# Substitutions in a minibinder against a Halomarina isomerase

The target is 1-(5-phosphoribosyl)-5-[(5-phosphoribosylamino)methylideneamino] imidazole-4-carboxamide isomerase from Halomarina.

Target sequence: MFPTFEVVPAVDVQDGQVVQLVGGERGTGKRYGDPVEAAQRWVEAGARTLHLVDLDGAFEGERANADAIAAVVDAVDVPVQMGGGIRTAADARVLLDAGVDRVILGTAAVETPDIVADLSADYPEGVLVSLDAKGGEVVVSGWTEGTGLDPAEAAERYADLGAVGILFTDVDVEGQLEGVRTDPVRRLVEATSIPVVASGGVATLDDVRALRETGAAAVVVGTALYEGRFTLADAMDA

Starting binder sequence: MTLREMVEEMKEVLERVKKNPNKENKTELRAVLFAAVFYLQRFEGADLSDEDEDLYEEALELMEEMYEVAKEVLQ

Folding the sequences together gives this model.
Amino acid sequence: MFPTFEVVPAVDVQDGQVVQLVGGERGTGKRYGDPVEAAQRWVEAGARTLHLVDLDGAFEGERANADAIAAVVDAVDVPVQMGGGIRTAADARVLLDAGVDRVILGTAAVETPDIVADLSADYPEGVLVSLDAKGGEVVVSGWTEGTGLDPAEAAERYADLGAVGILFTDVDVEGQLEGVRTDPVRRLVEATSIPVVASGGVATLDDVRALRETGAAAVVVGTALYEGRFTLADAMDA
Amino acid sequence: MTLREMVEEMKEVLERVKKNPNKENKTELRAVLFAAVFYLQRFEGADLSDEDEDLYEEALELMEEMYEVAKEVLQ
Repeated sequence: MFPTFEVVPAVDVQDGQVVQLVGGERGTGKRYGDPVEAAQRWVEAGARTLHLVDLDGAFEGERANADAIAAVVDAVDVPVQMGGGIRTAADARVLLDAGVDRVILGTAAVETPDIVADLSADYPEGVLVSLDAKGGEVVVSGWTEGTGLDPAEAAERYADLGAVGILFTDVDVEGQLEGVRTDPVRRLVEATSIPVVASGGVATLDDVRALRETGAAAVVVGTALYEGRFTLADAMDA
Repeated sequence: MTLREMVEEMKEVLERVKKNPNKENKTELRAVLFAAVFYLQRFEGADLSDEDEDLYEEALELMEEMYEVAKEVLQ
């Protein structure tokens, strides 16, 4: 899964539109238009993977995010990884067989770790575990609940269960364009043999370089790309 | 969207893609499957009326059939 370092554009979807939240808070952030157009633009710019998040989780009776995500999967030929509200192995299997290349499990993996092993047995390249950390501990339920789990220890456990990689989100810096913290990422890289994908806080090319230097296999970038702080091409060459 | 509306749409999309698995119908199958995965989560373990319980069971059966069709046509 990331044989060479990648910068992965985020296509976070809310109400059928690309949105980048401030600090992960609903009702914040800016809309950046149609998800399919954004996805195609990133692929044309050199993206080799797309990161999709359904920010609404379980839809409030609306299909807009599902339509958008399905349209992105249909429109691009690069791998798509998807998170947001995936609660069971059965649901994950549907997504994987319907064209999502990797599912991202956060709360579900914390609450029911066996879901990772069950899915990985049939989809050995299909499961990323998301470890979202706030104040040095894994948090769940949209970052509202602490777990007491150390991210590095959790990463080792999910690697043993068959996860193909760890997506690490530093909640303290997410969506703020204020820079990155490298020590938490380096700790995860050192704790596990599977790829670590870093997310959160990237504002400059120096931030991309710093995360690359931790040994992270990839970096998910959202707001900085949409705001034009740097191009995807420059970030990929950083 | 109500549970009844979701079930009706699942039936319609499933019938269309089975008759004609063209690009448009395959895209719609993918979209309805993604929508159903997340929509139906809210009914698992919920205290449902008799009507909604019957509709929920029907939706789960449709999901299984749509999923099997998707494995054949969305490769």

All structures and binding outcomes here are computational estimates, and none has been measured.

## Trial 1: A46V

Benchmarked against the parent sequence, initially the starting binder, A46V ranks about equally for predicted binding. Neither side chain at this binder loop position steadily contacts the target, so the larger valine probably has nothing to grip. Alanine stays.

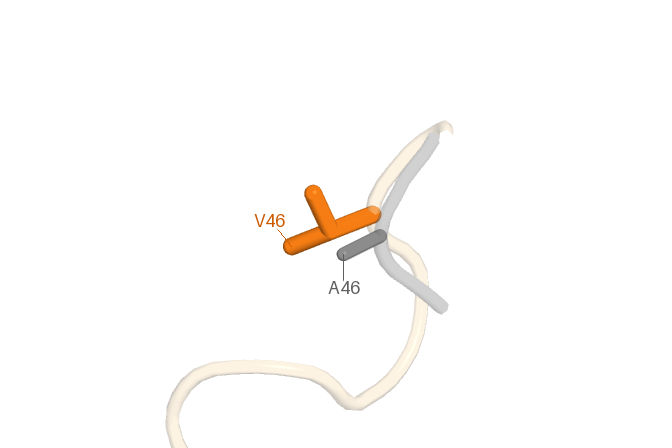
A46V, with no target residue near enough to draw; close-ups show old side chains in gray, new ones in orange and target residues in blue. These views use one predicted model apiece and draw its polar contacts as dashes; a bond that most other predictions lack is treated as absent in the text.

## Trial 2: E9Q+F34V+F38Y

In terms of predicted binding, E9Q+F34V+F38Y is a step backward from the parent sequence. In binder helix 1, Q9 reduces a salt bridge with target R63 to a hydrogen bond. In helix 2, V34 loses target I69, A70, A98 and V100, while Y38 exchanges I86 and L95 for contacts including a hydrogen bond to the G84 backbone. Lost hydrophobic packing may contribute, but no substitution is isolated.

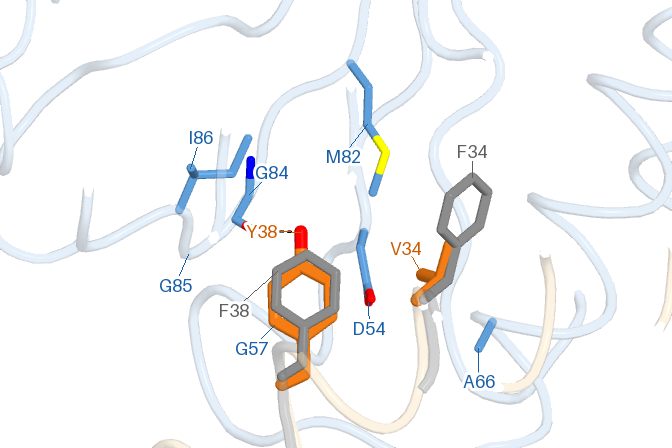
F34V and F38Y among target residues including A66, M82, G84 and I86.

## Trial 3: E9R+K23E+R42Y

There is reason to expect that E9R+K23E+R42Y makes binding much weaker. The variant has no reliably modelled placement, so its contacts are unknown. Charge repulsion is plausible: binder R9 replaces the partner of target R63, and E23 puts an acid in helix 2 near target D74. Binder R42, also in helix 2, previously only grazed the target's A58–G61 loop.

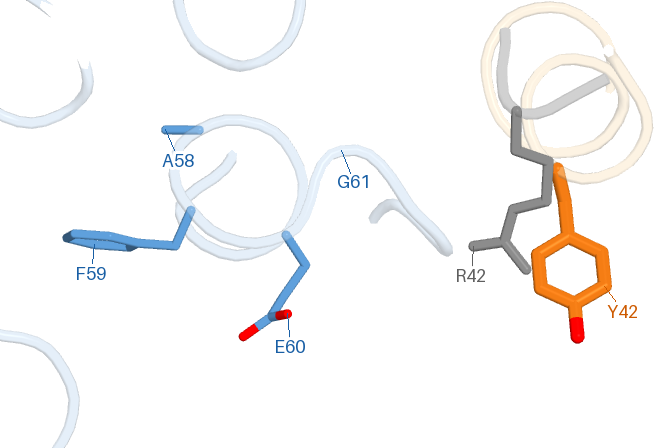
R42Y beside target A58, F59, E60 and G61.

## Trial 4: L74F

With L74F, the binder likely ranks alongside the parent sequence. Both side chains rest against target A98 from binder helix 3, so the ring appears to add nothing useful. Leucine is retained.

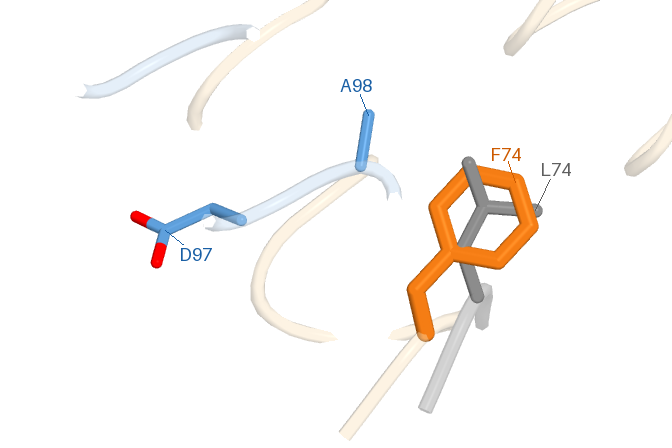
L74F beside target D97 and A98.

## Trial 5: V32I+R42Y+A70K

With V32I+R42Y+A70K introduced, predicted affinity falls sharply, and no dependable binding arrangement emerges. The original binder residues lie at the interface margin: V32 near target R63, R42 near the A58–G61 loop, and A70, in helix 3, near D97. R42Y is shared with trial 3, which makes it suspect without establishing it as the cause.

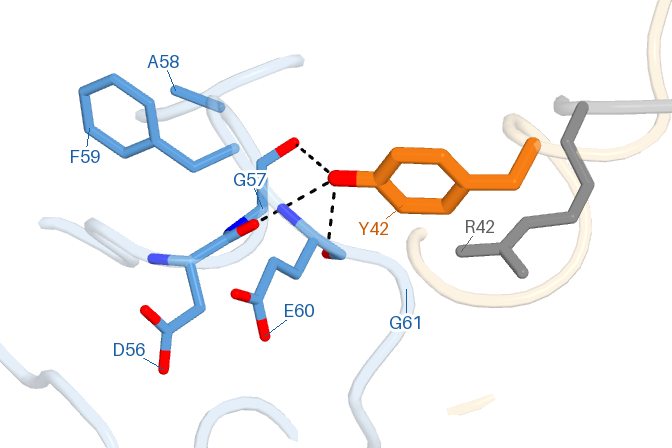
R42Y beside the target stretch from D56 to G61.

## Trial 6: A35F

Benchmarked against the parent sequence, A35F ranks higher for predicted binding. From binder helix 2, alanine reaches only target R63, whereas phenylalanine also covers G61, E62 and A66. Neighboring binder F34 trades target A66 for V73. The broad ring probably fills spare room against the loop and adjoining helix. This variant becomes the parent sequence.

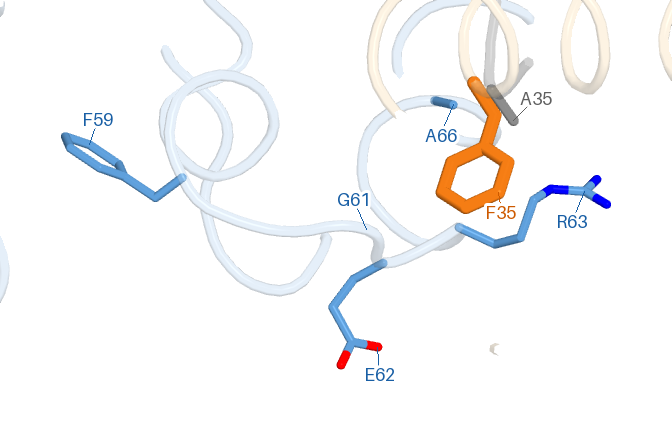
A35F with target F59, G61, E62, R63 and A66.

## Trial 7: E9K+E28Q+F38L

In terms of predicted binding, E9K+E28Q+F38L is a loss relative to the new parent sequence. Binder E9 and E28, the latter in helix 2, both give up salt bridges to target R63, and K9 brings a like charge close to it. Binder L38 shifts from target M82, I86 and L95 toward D54, G57 and A58. Both electrostatics and packing could be responsible.

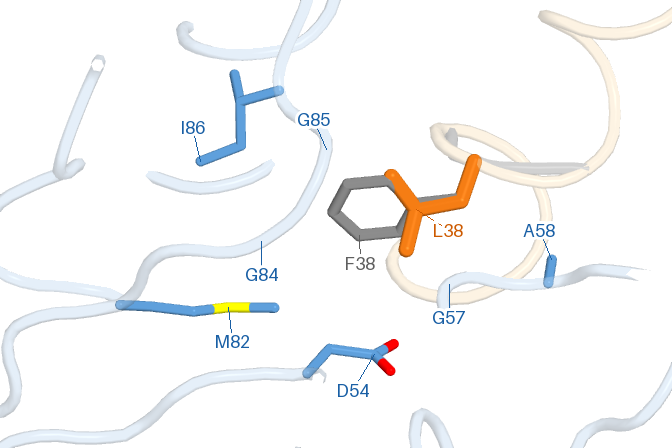
F38L among target residues including D54, G57, M82 and I86.

## Trial 8: E9G+F34V+Y39T

There is reason to expect that E9G+F34V+Y39T weakens binding. Each substitution shrinks a binder side chain. G9 cannot pair with target R63, V34 no longer reaches A70, V73, A98 or V100, and T39 in helix 2 gives up G61, only brushing A58. The effect may be cumulative.

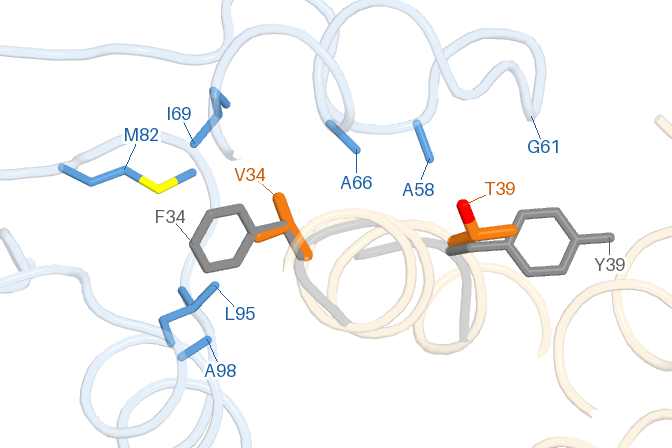
F34V and Y39T with target residues including A58, G61, I69 and L95.

## Trial 9: E28I+E44D+L74V

With E28I+E44D+L74V, the binder likely ranks far below the parent sequence. Binder I28 loses the salt bridge to target R63, and the shorter V74 falls away from target A98. In a binder loop, D44 remains as marginal to target R87 as E44 was. These losses do not clearly account for so large a decline.

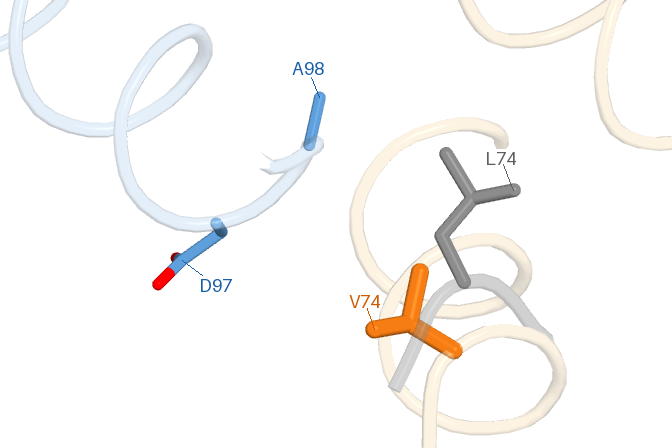
L74V near target D97 and A98.

## Trial 10: T27Y+R30E+Y67A

With T27Y+R30E+Y67A introduced, predicted affinity drops steeply, and the binder cannot be placed with confidence. In the parent sequence, T27 and R30 of helix 2 hold target D74 through a hydrogen bond and a salt bridge. Binder Y67, in helix 3, lies across target R93 and V94 and hydrogen-bonds to D97. E30 would probably repel D74, while A67 has no side-chain donor for D97.

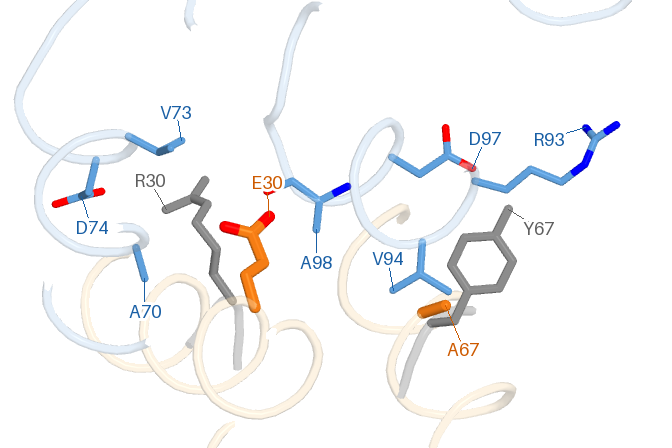
R30E and Y67A overlaid on the parent sequence's pose, near target D74, R93, V94 and D97.

## Trial 11: R42H+E61A+Y67H

Benchmarked against the parent sequence, R42H+E61A+Y67H ranks higher for predicted binding. Binder H42 replaces a glancing contact with a hydrogen bond to the backbone of target G57, and nearby binder Q41 gains one to target R87. Binder H67 preserves tyrosine's contacts, including the bond to target D97. Binder position 61, in helix 3, has no steady target contact before or after. The new bonds may explain the gain, though the credit cannot be divided. All three substitutions enter the parent sequence.

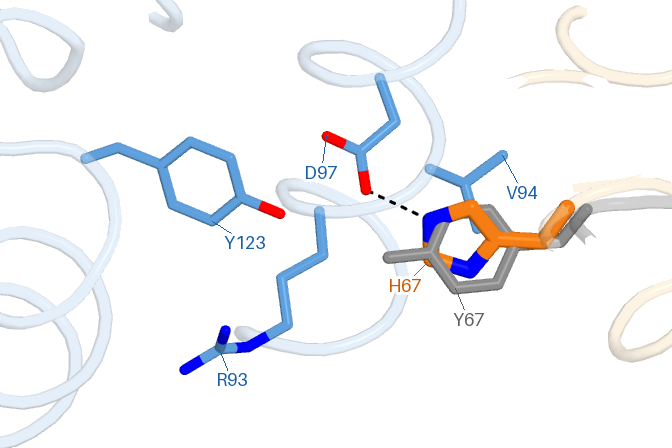
Y67H with target R93, V94, D97 and Y123.

## Trial 12: H67F

In terms of predicted binding, H67F is a large step backward from the updated parent sequence. The binder's new ring still lies against target R93, V94 and D97, but cannot hydrogen-bond to D97. Since tyrosine and histidine both make that bond, this single substitution suggests that the position needs a donor as well as a packing surface.

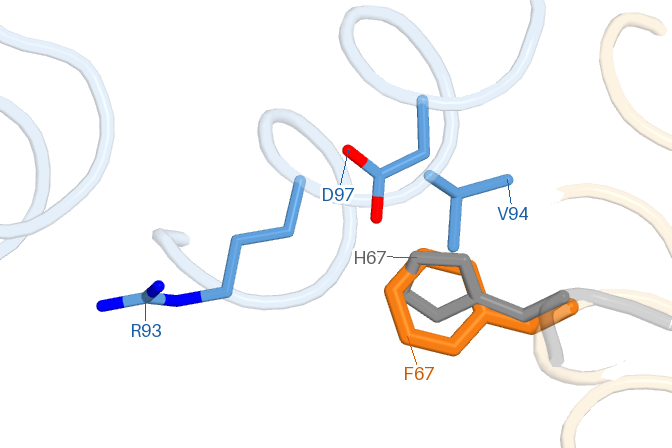
H67F against target R93, V94 and D97.

## Trial 13: E28N+F34I+H42F

There is reason to expect that E28N+F34I+H42F leaves binding about unchanged. Binder N28 loses target R63, and I34 keeps only A66, A70 and L95. Binder F42 trades the G57 hydrogen bond for packing against target A58 and F59, and binder M63 gains target V94. New nonpolar contacts may offset the losses, so none of the replaced residues seems indispensable. The parent sequence stays.

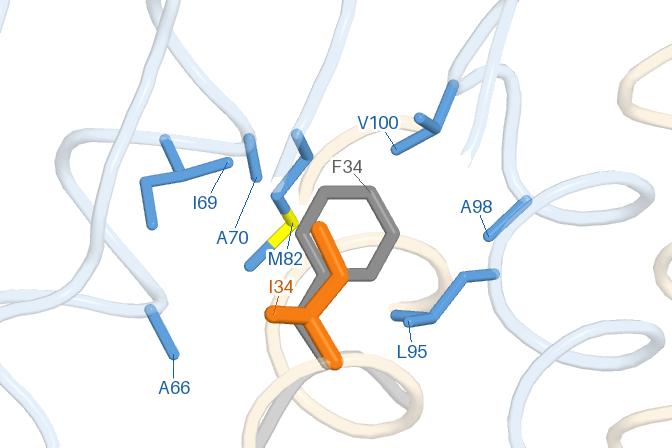
F34I among target residues including A66, I69, A70 and L95.

## Trial 14: A31W+L33W+F35E

With A31W+L33W+F35E, the binder likely ranks far below the parent sequence, and its placement becomes uncertain. All three positions lie in binder helix 2. Tryptophans may crowd the sites where A31 skirts the target's R63–A70 stretch and L33 meets V94. E35 also removes the favorable ring and puts an acid near target E62.

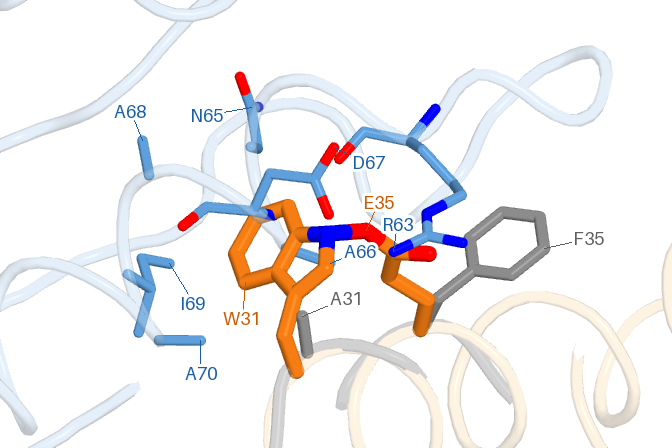
A31W and F35E overlaid on the parent sequence's pose, beside target R63, A66, D67 and A70.

## Trial 15: E9Y+F35T+A70G

With E9Y+F35T+A70G introduced, predicted affinity falls. Binder Y9 touches target R63 without a salt bridge, and binder E28 loses its bridge too. Binder T35 makes only faint contacts, plausibly undoing the gain from phenylalanine. Binder G70 stays peripheral to target D97, although glycine could destabilize helix 3. The parent sequence is retained.

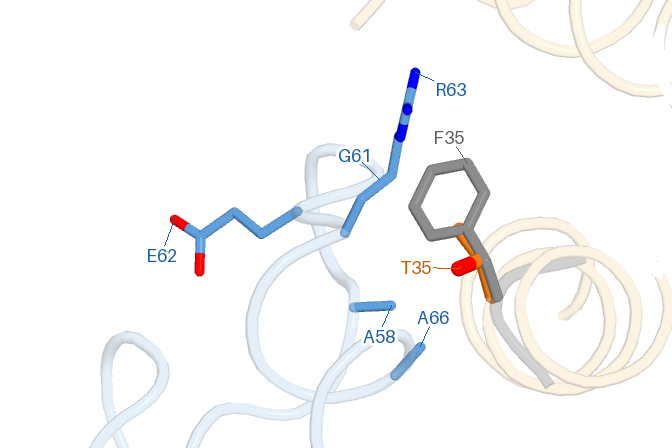
F35T near target A58, G61, E62, R63 and A66.

## The final design and what the target wants

The best design comes from trial 11 and carries A35F+R42H+E61A+Y67H. Its interface is confidently modelled, and its predicted binding is far better than that of the starting binder.

Final sequence: MTLREMVEEMKEVLERVKKNPNKENKTELRAVLFFAVFYLQHFEGADLSDEDEDLYEEALALMEEMHEVAKEVLQ

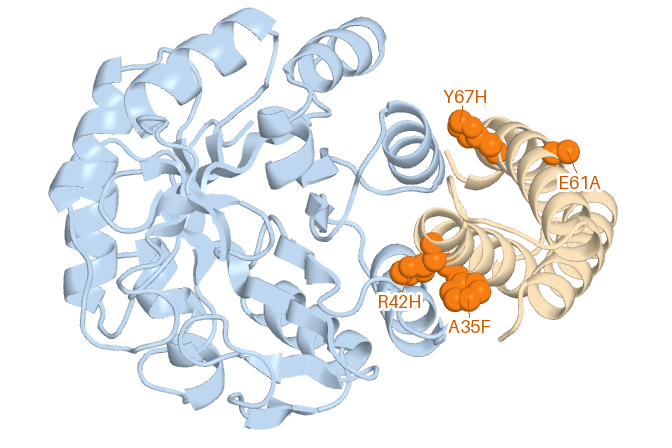
The final complex, with the target pale blue, the binder pale orange and the changed side chains as orange spheres.

The predictions favor a hydrophobic face on binder helix 2. F34 covers target I69, L95 and V100, F38 meets M82 and I86, and F35 lies against A58 and G61–R63. The ring at 35 has direct support from a single substitution, while isoleucine at 34 is tolerated in one combination.

Around this face, they favor complementary polar groups on the binder: a ring that can donate a hydrogen bond at 67 for target D97, T27 and R30 for target D74, Q41 for target R87 and D91, and acids at 9 and, less strictly, 28 for target R63. Histidine or phenylalanine appears to suit binder position 42.

The clearest thing to avoid is losing the donor at binder position 67. Evidence from combined substitutions also argues against like charges facing target R63 or D74, valine at 34 or 74, small or acidic residues at 35, tyrosine at 42, and tryptophans at 31 and 33. Extra bulk at binder positions 46 and 74 brings no predicted benefit.